# Antibody swaps against ribosomal protein bS20

An arginine, flanked by two others on the same helix, marked this site on small ribosomal subunit protein bS20 from Phycisphaerae. Two aspartates lay in a nearby loop, and a second helix completed the surface. The binder was an antibody Fv. All structures were models, and every statement about binding came from a computed assessment of the interface, not a measurement.

Target: MALPNNESTKKRVRQTVRRTALNRWRKLRLKTQTQTFESSLRGDDVGEATTQFRRLCRVLDKMSHTPILHRNTAARRKARMHARLKAMQEAAAA

Starting design: VH: EVKLLESGGGLVKPGGSLKLSCTASGIMFSTAEASWVRQIPEKRLEWVASITKDGNLYYPDSVAGRFTISRDNVRNILYLQMSSLRSEDTALYYCARGSSMDYWGQGTLVTVSS VL: DIVMTQAAFSNPVTLGTSASISCRSTKSVVDSYGDTPFYWYLQKPGQSPQLLIYQGSYRYSGVPNRFSSSGSGTDFTLRISRVEAEDVGVYYCAQSVNNRVTFGGGTKLEIK

Predicted starting complex, target first:
């Protein structure tokens, strides 16, 4: 007689746990880089803020290929964050 | 208005020492990278020291062990301590502030001559 | 260290025409974070250097849009459209990969 297929169920649970952990890490990486950029906007070094903006854009693009972020949302966030960087640049010139 | 002003340059004999200062108004040295860059008139620019926001120090091989960058965050002053000076250290010394060196002072002249 | 190479002189240009200044590096100026710590500075006669371009291709605050930088990795070009008399001076490229800064030798822009 065939044994119950408990190994197929256990494998599916393990895959779900790994997938959930990966998506949590992705969200944290995006949150962390967003906070780092926002902190740089409060500083007075436009070069640092530009560096963190470029890093944030790379993270947004990377995450837009994953389930945690739609690419239209990534594009909108990049546009908003670019506008904030531009405002900082203009304030420094004034 | 942001202003950086170097001082402490002058004539010194080979083997001597000199300490340069850079005062800042309108910005703080504690919140960004700061650097010293030197220039022989109408010649290339040469970076000689940097201090990061976190306090890490960087130097080219040409001055390593002879020059020390430091800053006083309370007084908002950047320093360059130079020792074992050589004739090739003769230059106009600028302080610069920011990771992209977006602020520069006017420079202070150091002459190393017998 | 990464060596930055520029020609010492550009061809003299007529006011209102375009100029290009080249800079080459011995290694890629793209760092391990994927950033491009590459810069252009102008030193006008009798003045301190002033920042024009930072982080590869960003124009600094107050720099006219007739200045632009293009290129990648080891080869960069600063373009100046509609050259004005105020653009005379020496143009330096620079990089700061791994917190070790090197400048090019400078390129003098001359007006005919």
């Amino acid at each position: 007689m065939a044994l119950p297929n408990n190994e197929s169920t256990k494998k599916r649970v393990r895959q779900t746990v790994r997938r959930t952990a990966l998506n949590r890490w992705r969200k944290l990486r995006l949150k962390t880089q967003t906070q780092t950029f926002e902190s740089s906007l409060r500083g007075d070094d436009v070069g640092e803020a530009t560096t963190q903006f470029r890093r944030l854009c790379r993270v947004l693009d990377k995450m837009s290929h994953t389930p945690i972020l739609h690419r239209n949302t990534a594009a909108r966030r990049k546009a908003r964050m670019h506008a904030r960087l531009k405002a900082m640049q203009e304030a420094a010139a004034a | 208005e942001v202003k950086l002003l170097e001082s402490g340059g002058g004539l010194v004999k080979p083997g001597g020492s000199l300490k340069l200062s850079c005062t800042a108004s309108g910005i703080m040295f504690s919140t960004a990278e700061a650097s010293w860059v030197r220039q022989i008139p109408e010649k290339r620019l040469e970076w000689v020291a940097s201090i990061t926001k976190d306090g890490n120090l960087y130097y080219p091989d040409s001055v390593a062990g002879r020059f020390t960058i430091s800053r006083d965050n309370v007084r908002n002053i950047l320093y360059l301590q130079m020792s074992s000076l050589r004739s090739e250290d003769t230059a106009l010394y600028y302080c610069a502030r920011g990771s992209s060196m977006d602020y520069w002072g006017q420079g202070t002249l150091v002459t190393v001559s017998s | 260290d990464i060596v930055m190479t520029q020609a010492a002189f550009s061809n003299p240009v007529t006011l209102g025409t375009s100029a290009s200044i080249s800079c080459r590096s011995t290694k890629s100026v793209v760092d391990s974070y994927g950033d491009t710590p590459f810069y252009w500075y102008l030193q006008k006669p009798g003045q301190s250097p002033q920042l024009l371009i930072y982080q590869g291709s960003y124009r600094y605050s107050g720099v006219p849009n007739r200045f632009s930088s293009s290129g990648s990795g080891t080869d960069f070009t600063l373009r100046i459209s509609r050259v004005e008399a105020e653009d005379v001076g020496v143009y330096y490229c620079a990089q700061s990969v791994n917190n070790r800064v090197t400048f090019g030798g400078g390129t003098k822009l001359e007006i005919k």

H: and L: mark the binder's heavy and light chains, each numbered sequentially rather than by an antibody scheme. Unprefixed residues belong to the target. Each variant was built on the current lead, initially the starting design, and compared with it.

## H:G98N

The swap H:G98N was expected to leave affinity about the same. In CDR-H3, H:Gly98 had only grazed Asp45, whereas asparagine packed against it. However, H:Thr31 and H:Arg97 lost hydrogen bonds to Asp44, and H:Ala32 left Asp45. Gains and losses may have cancelled, and the lead was unchanged.

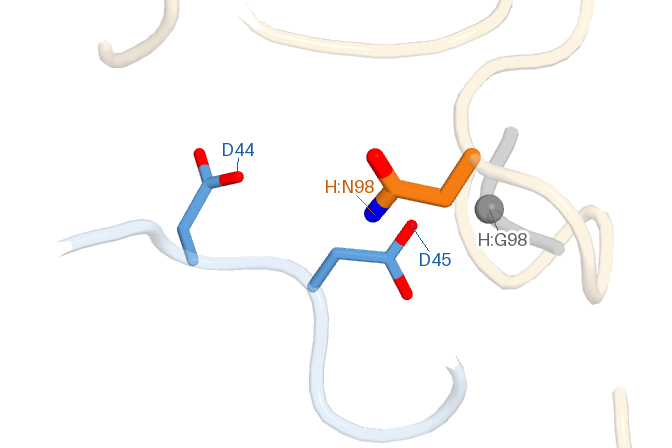
H:G98N beside Asp44 and Asp45, with the old side chain gray, the new one orange and target residues blue. Dashes in these pictures mark polar contacts in a single prediction; the text follows the consensus of the predictions, so the two can differ.

## H:A32S/H:G98D

Together, H:A32S/H:G98D were predicted to reduce affinity greatly. H:Ala32 in CDR-H1 had packed on Asp45, close to H:Gly98, but the variant could not be placed reliably. Since neutral asparagine was tolerated at H:98, repulsion between the new aspartate and Asp45 was plausible, although the serine could also have contributed. Neither swap was kept.

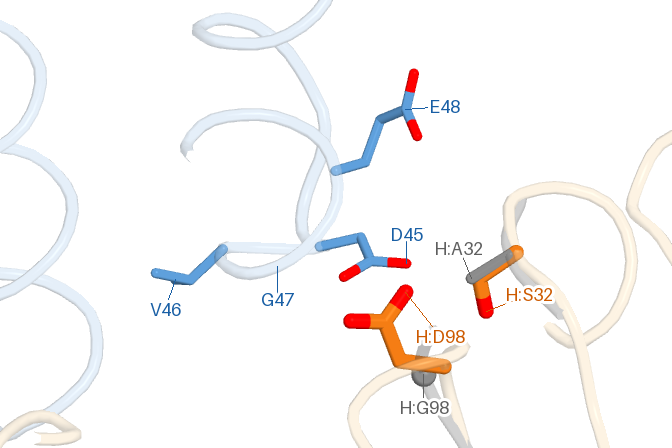
H:A32S/H:G98D laid onto the earlier design's pose, near Asp45, Val46, Gly47 and Glu48.

## L:D35Y

With L:D35Y, expected affinity fell sharply. L:Asp35 in CDR-L1 had packed on Arg55 and formed salt bridges with both Arg55 and Arg58. Tyrosine is bulky and uncharged, and no dependable pose emerged with it. The arginines probably needed a compact, negative partner here, and the aspartate stayed.

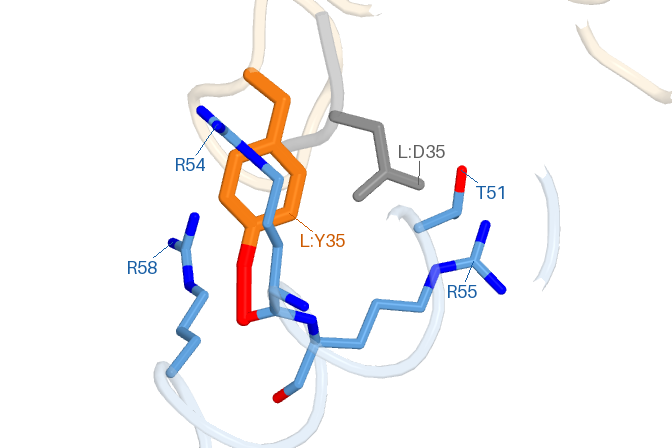
L:D35Y among Thr51, Arg54, Arg55 and Arg58.

## L:Q55K/L:S61V

The CDR-L2 pair L:Q55K/L:S61V was expected to reduce affinity. Lysine preserved the hydrogen bonds of L:Gln55 to Thr51 and Arg54, but packed on Gly47 instead of Thr50. Valine gave up the hydrogen bond from L:Ser61 to the Gln89 backbone and packed on Gln89 as well as Ala93. A positive charge near the arginines may have been costly, but this variant could not separate the swaps, and both were dropped.

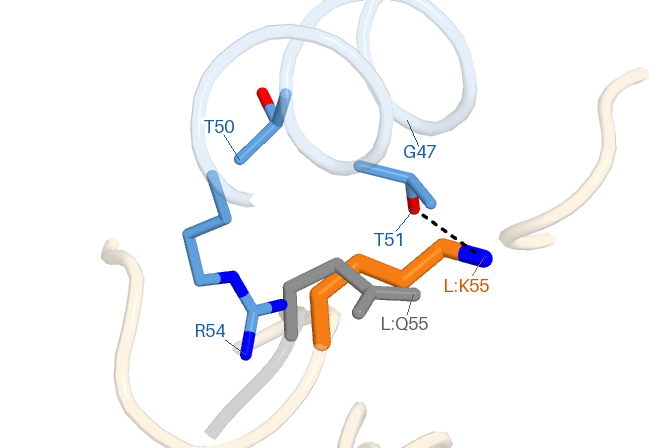
L:Q55K with Gly47, Thr50, Thr51 and Arg54.

## H:I27L

No real change in predicted affinity followed H:I27L. Both isoleucine and leucine merely brushed Asp44 from CDR-H1, so rearranging this hydrophobic side chain apparently mattered little. The lead retained isoleucine.

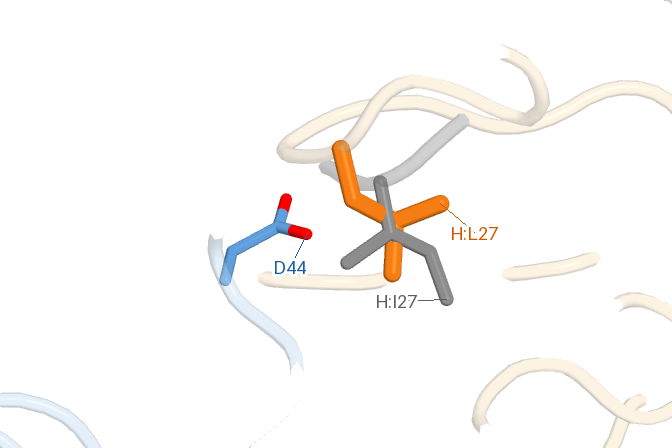
H:I27L next to Asp44.

## H:S99A/L:D35L

Combining H:S99A/L:D35L was expected to reduce affinity severely. H:Ser99 in CDR-H3 had hydrogen-bonded to Asp45 through both backbone and side chain, and also to the Glu48 backbone. Alanine removed its hydroxyl, while leucine removed the charge facing Arg55 and Arg58. The model found no convincing arrangement, and either loss might have been responsible. The pair was discarded.

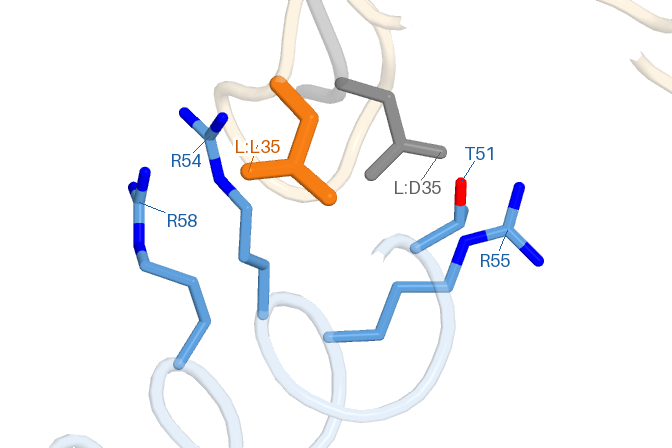
L:D35L facing Thr51, Arg54, Arg55 and Arg58.

## L:D35Y/L:S61Q

A large drop in affinity was predicted for L:D35Y/L:S61Q. The swaps replaced the partner of Arg55 and Arg58 and the serine that bonded to Gln89, and the pose became uncertain. L:D35Y had done as much alone, so little could be learned about the glutamine. The starting design remained the lead.

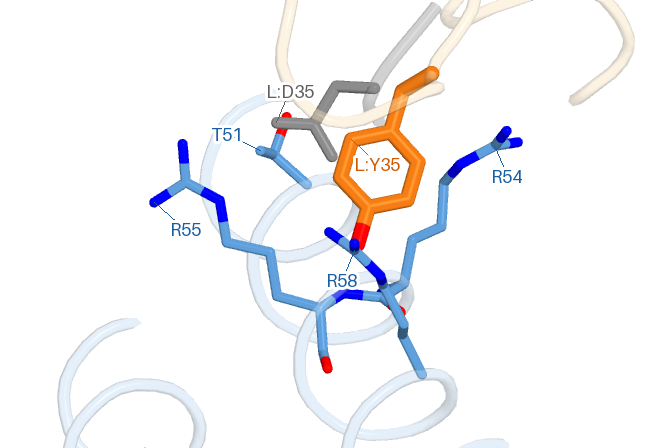
L:D35Y shown against Thr51, Arg54, Arg55 and Arg58.

## L:Y33I/L:S57D

The pair L:Y33I/L:S57D was expected to enhance affinity. In CDR-L1, isoleucine did what L:Tyr33 had done, packing on Arg55 and bonding to Arg58 through its backbone. In CDR-L2, L:Ser57 had made no lasting contact, but aspartate formed a salt bridge with Arg54. That pairing was the likelier explanation, although it was not tested alone against the starting design. This variant became the current lead.

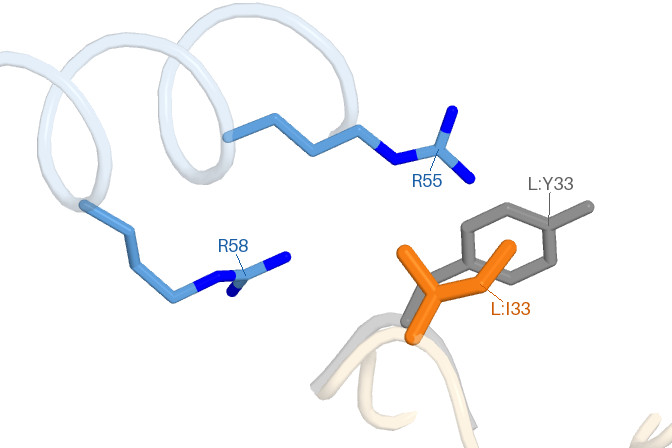
L:Y33I beside Arg55 and Arg58.

## H:S99V/L:D57T

For H:S99V/L:D57T, modelled affinity was far lower. Valine lacked the hydroxyl that H:Ser99 offered the acidic loop, and threonine lacked the charge that paired L:Asp57 with Arg54. No trustworthy pose was obtained, so the shares of the two swaps stayed unknown. Neither was carried forward.

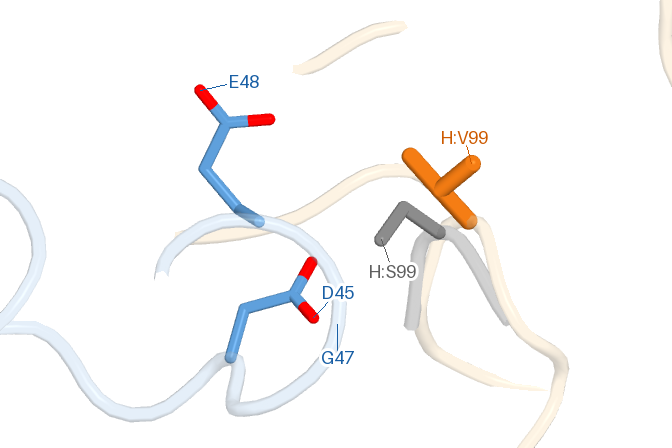
H:S99V laid onto the earlier design's pose, with Asp45, Gly47 and Glu48.

## L:S61V

On its own, L:S61V was predicted to enhance affinity. Serine had bonded to the Gln89 backbone and touched Ala93, while valine packed across Gln89, Glu90 and Ala93. Nearby, L:Tyr58 gained a hydrogen bond to His82 and packing on His82 and Leu85. The small branched side chain seemed to seat CDR-L2 better against this helix, and it joined the lead. In hindsight, lysine was the likelier liability in L:Q55K/L:S61V, though the backgrounds differed.

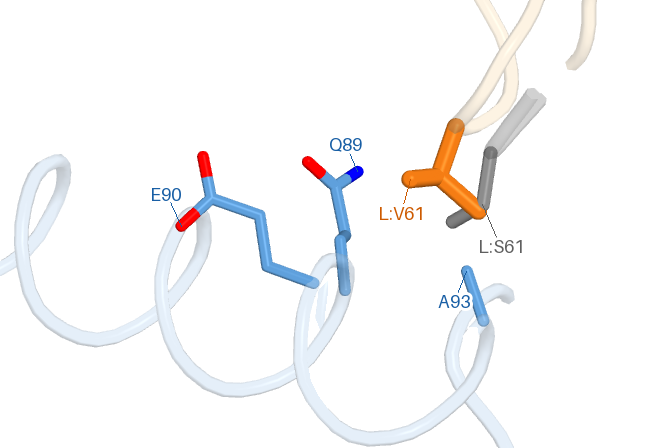
L:S61V against Gln89, Glu90 and Ala93.

## L:I33Y/L:V61S

Restoring two starting residues through L:I33Y/L:V61S was expected to reduce affinity. Tyrosine packed on Arg55, as isoleucine had, and added a backbone hydrogen bond to Arg58. Serine bonded to the Gln89 backbone again but lost the packing on Gln89 and Glu90, and L:Tyr58 let go of His82 and Leu85. This mirrored the preceding variant and pointed to the loss of valine. The current lead stood.

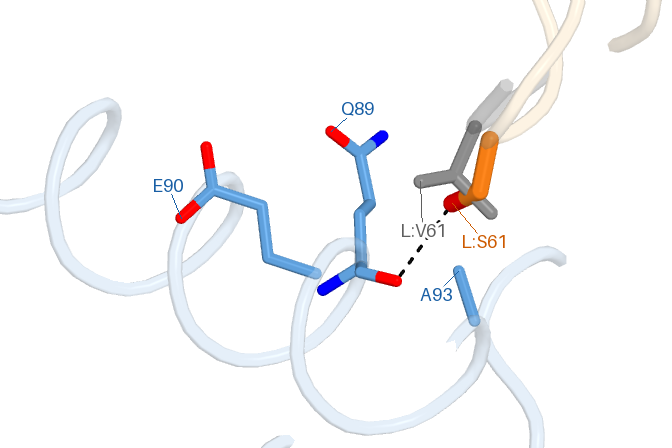
L:V61S with Gln89, Glu90 and Ala93.

## L:V29L/L:I33D

The CDR-L1 swaps L:V29L/L:I33D brought a steep fall in expected affinity. Neither valine nor leucine at L:29 held a contact with the target. Aspartate at L:33 kept the packing on Arg55 and added a salt bridge to it and a backbone hydrogen bond to Arg58, while L:Tyr54 lost its packing on Val46. These contacts did not explain so large a fall. Leucine may have disturbed the loop, or the new charge may have crowded L:Asp35. Both swaps were set aside.

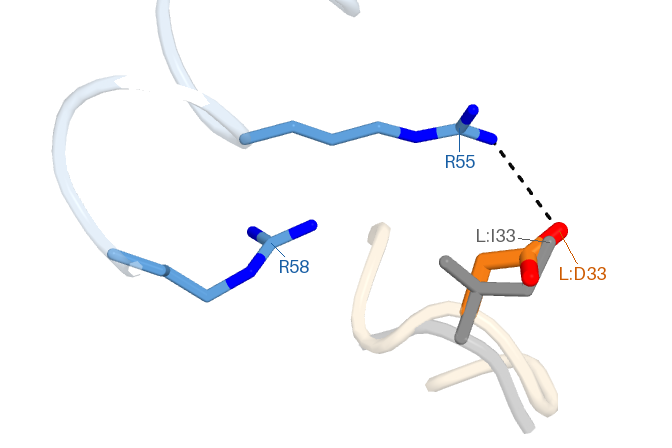
L:I33D near Arg55 and Arg58.

## H:R97G/H:S99G

Affinity was expected to decline heavily with H:R97G/H:S99G. H:Arg97 had formed a salt bridge with Asp44 and bonded to its backbone, while H:Ser99 had held Asp45 and Glu48. Glycines removed both side chains and probably loosened CDR-H3, and the complex could no longer be modelled with confidence. The lead kept both residues.

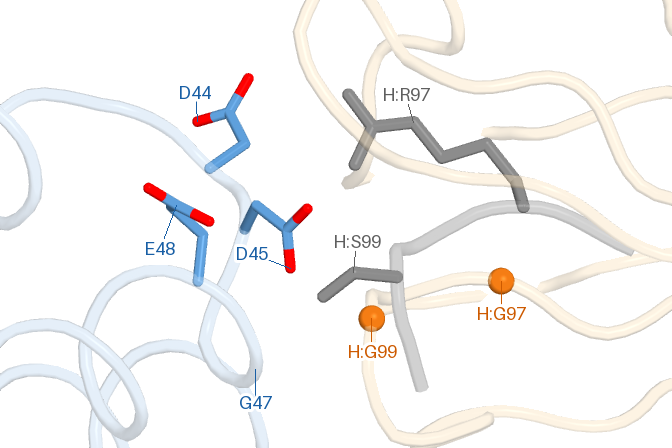
H:R97G/H:S99G by Asp44, Asp45, Gly47 and Glu48.

## H:E33P/L:Y54G

Pairing H:E33P/L:Y54G was expected to enhance affinity. In CDR-H1, proline only skimmed Asp45, as glutamate had. The framework residue L:Tyr54 had packed on Val46, Gly47 and Thr50 and hydrogen-bonded to Thr50 and Gln89, and glycine kept none of this. L:Gln55, however, gained a hydrogen bond to the Gly47 backbone and packing on Arg54.

Elsewhere, H:Asp102 came close to the like-charged Asp45, and packing was lost between L:Ile33 and Arg55, L:Tyr58 and Arg54, and L:Val61 and Ala93. The contacts alone did not account for the gain. Removing the ring may have let the helix settle closer, or removing the glutamate may have eased repulsion from the acidic loop. Both swaps entered the lead.

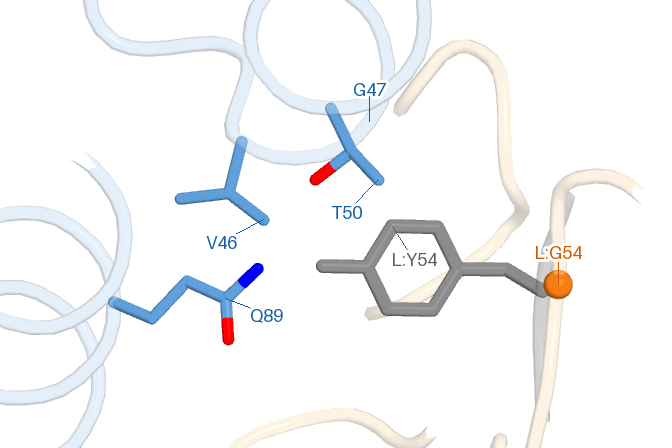
L:Y54G with Val46, Gly47, Thr50 and Gln89.

## H:S100R/L:V61I

The prediction for H:S100R/L:V61I was much weaker binding. H:Ser100 in CDR-H3 had scarcely reached Gly47, whereas arginine packed on Gly47 and Thr50. Isoleucine packed on Gln89 and Ala93 but lost valine's Glu90 contact and backbone bond to Gln89. L:Ile33 regained Arg55, yet L:Gly34 and L:Tyr58 lost hydrogen bonds to Arg58 and His82, and L:Gln55 left Thr50. Extra bulk at either position may have wedged the surfaces apart, and the variant was not kept.

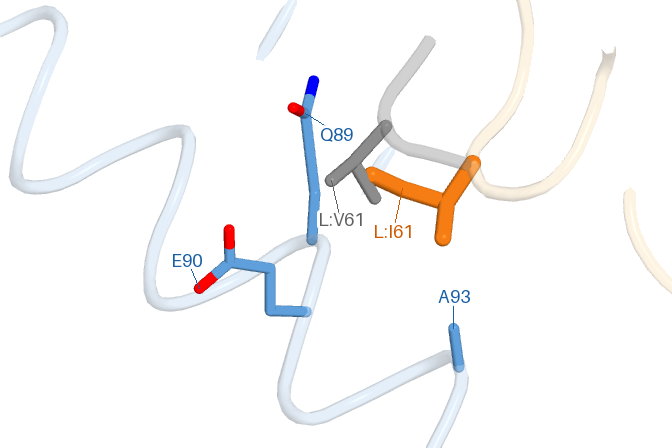
L:V61I alongside Gln89, Glu90 and Ala93.

## L:Q55L/L:V61A

L:Q55L/L:V61A was expected to reduce affinity substantially. Leucine packed on Thr51, Arg54 and Arg55 but made none of glutamine's hydrogen bonds to Gly47, Thr51 and Arg54. Alanine lost valine's hold on Gln89 and Glu90. The pose shifted: H:Arg97 gained a salt bridge with Asp45, H:Ala32 moved from Asp45 to Glu48, and H:Thr31 lost Asp44. Weakening CDR-L2 at both points probably let the binder slide, and the lead was retained.

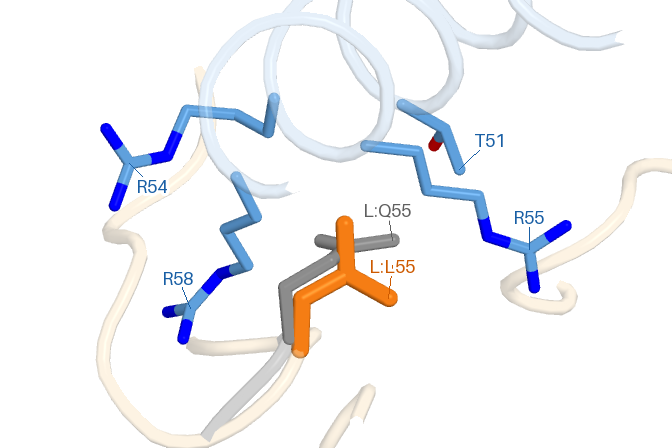
L:Q55L with Thr51, Arg54, Arg55 and Arg58, the old binder laid onto the new pose.

## The final design and what the site favored

The best design carried H:E33P/L:Y33I/L:Y54G/L:S57D/L:S61V. Its interface was modelled with confidence, and its expected affinity was far above that of the starting design.

Final design: VH: EVKLLESGGGLVKPGGSLKLSCTASGIMFSTAPASWVRQIPEKRLEWVASITKDGNLYYPDSVAGRFTISRDNVRNILYLQMSSLRSEDTALYYCARGSSMDYWGQGTLVTVSS VL: DIVMTQAAFSNPVTLGTSASISCRSTKSVVDSIGDTPFYWYLQKPGQSPQLLIGQGDYRYVGVPNRFSSSGSGTDFTLRISRVEAEDVGVYYCAQSVNNRVTFGGGTKLEIK

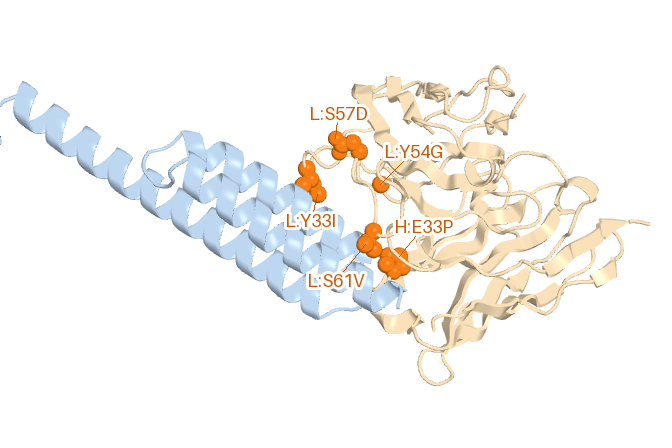
The final complex, with the target pale blue, the binder pale orange and side chains that differ from the start as orange spheres.

The predictions favored matching each charged patch with its complement. On the basic helix, that meant L:Asp35 facing Arg55 and Arg58, and L:Asp57 facing Arg54. At the acidic loop, it meant positive H:Arg97 on Asp44 and the small hydroxyl side chain of H:Ser99 on Asp45, although these were only changed in paired swaps.

Between the patches, the models favored neutral, hydrogen-bonding L:Gln55. On the second helix, they favored compact, hydrophobic L:Val61 against Gln89 and Glu90, with aromatic L:Tyr58 on His82 and Leu85. Glycine at L:54 and proline at H:33 were supported only as a pair.

The clearest thing to avoid was replacing L:Asp35 with a bulky, neutral residue. Paired swaps also cautioned against aspartate at H:98 or L:33, lysine or leucine at L:55, arginine at H:100, and loss of the H:Ser99 hydroxyl. An added salt bridge or extra packing did not by itself ensure higher predicted affinity.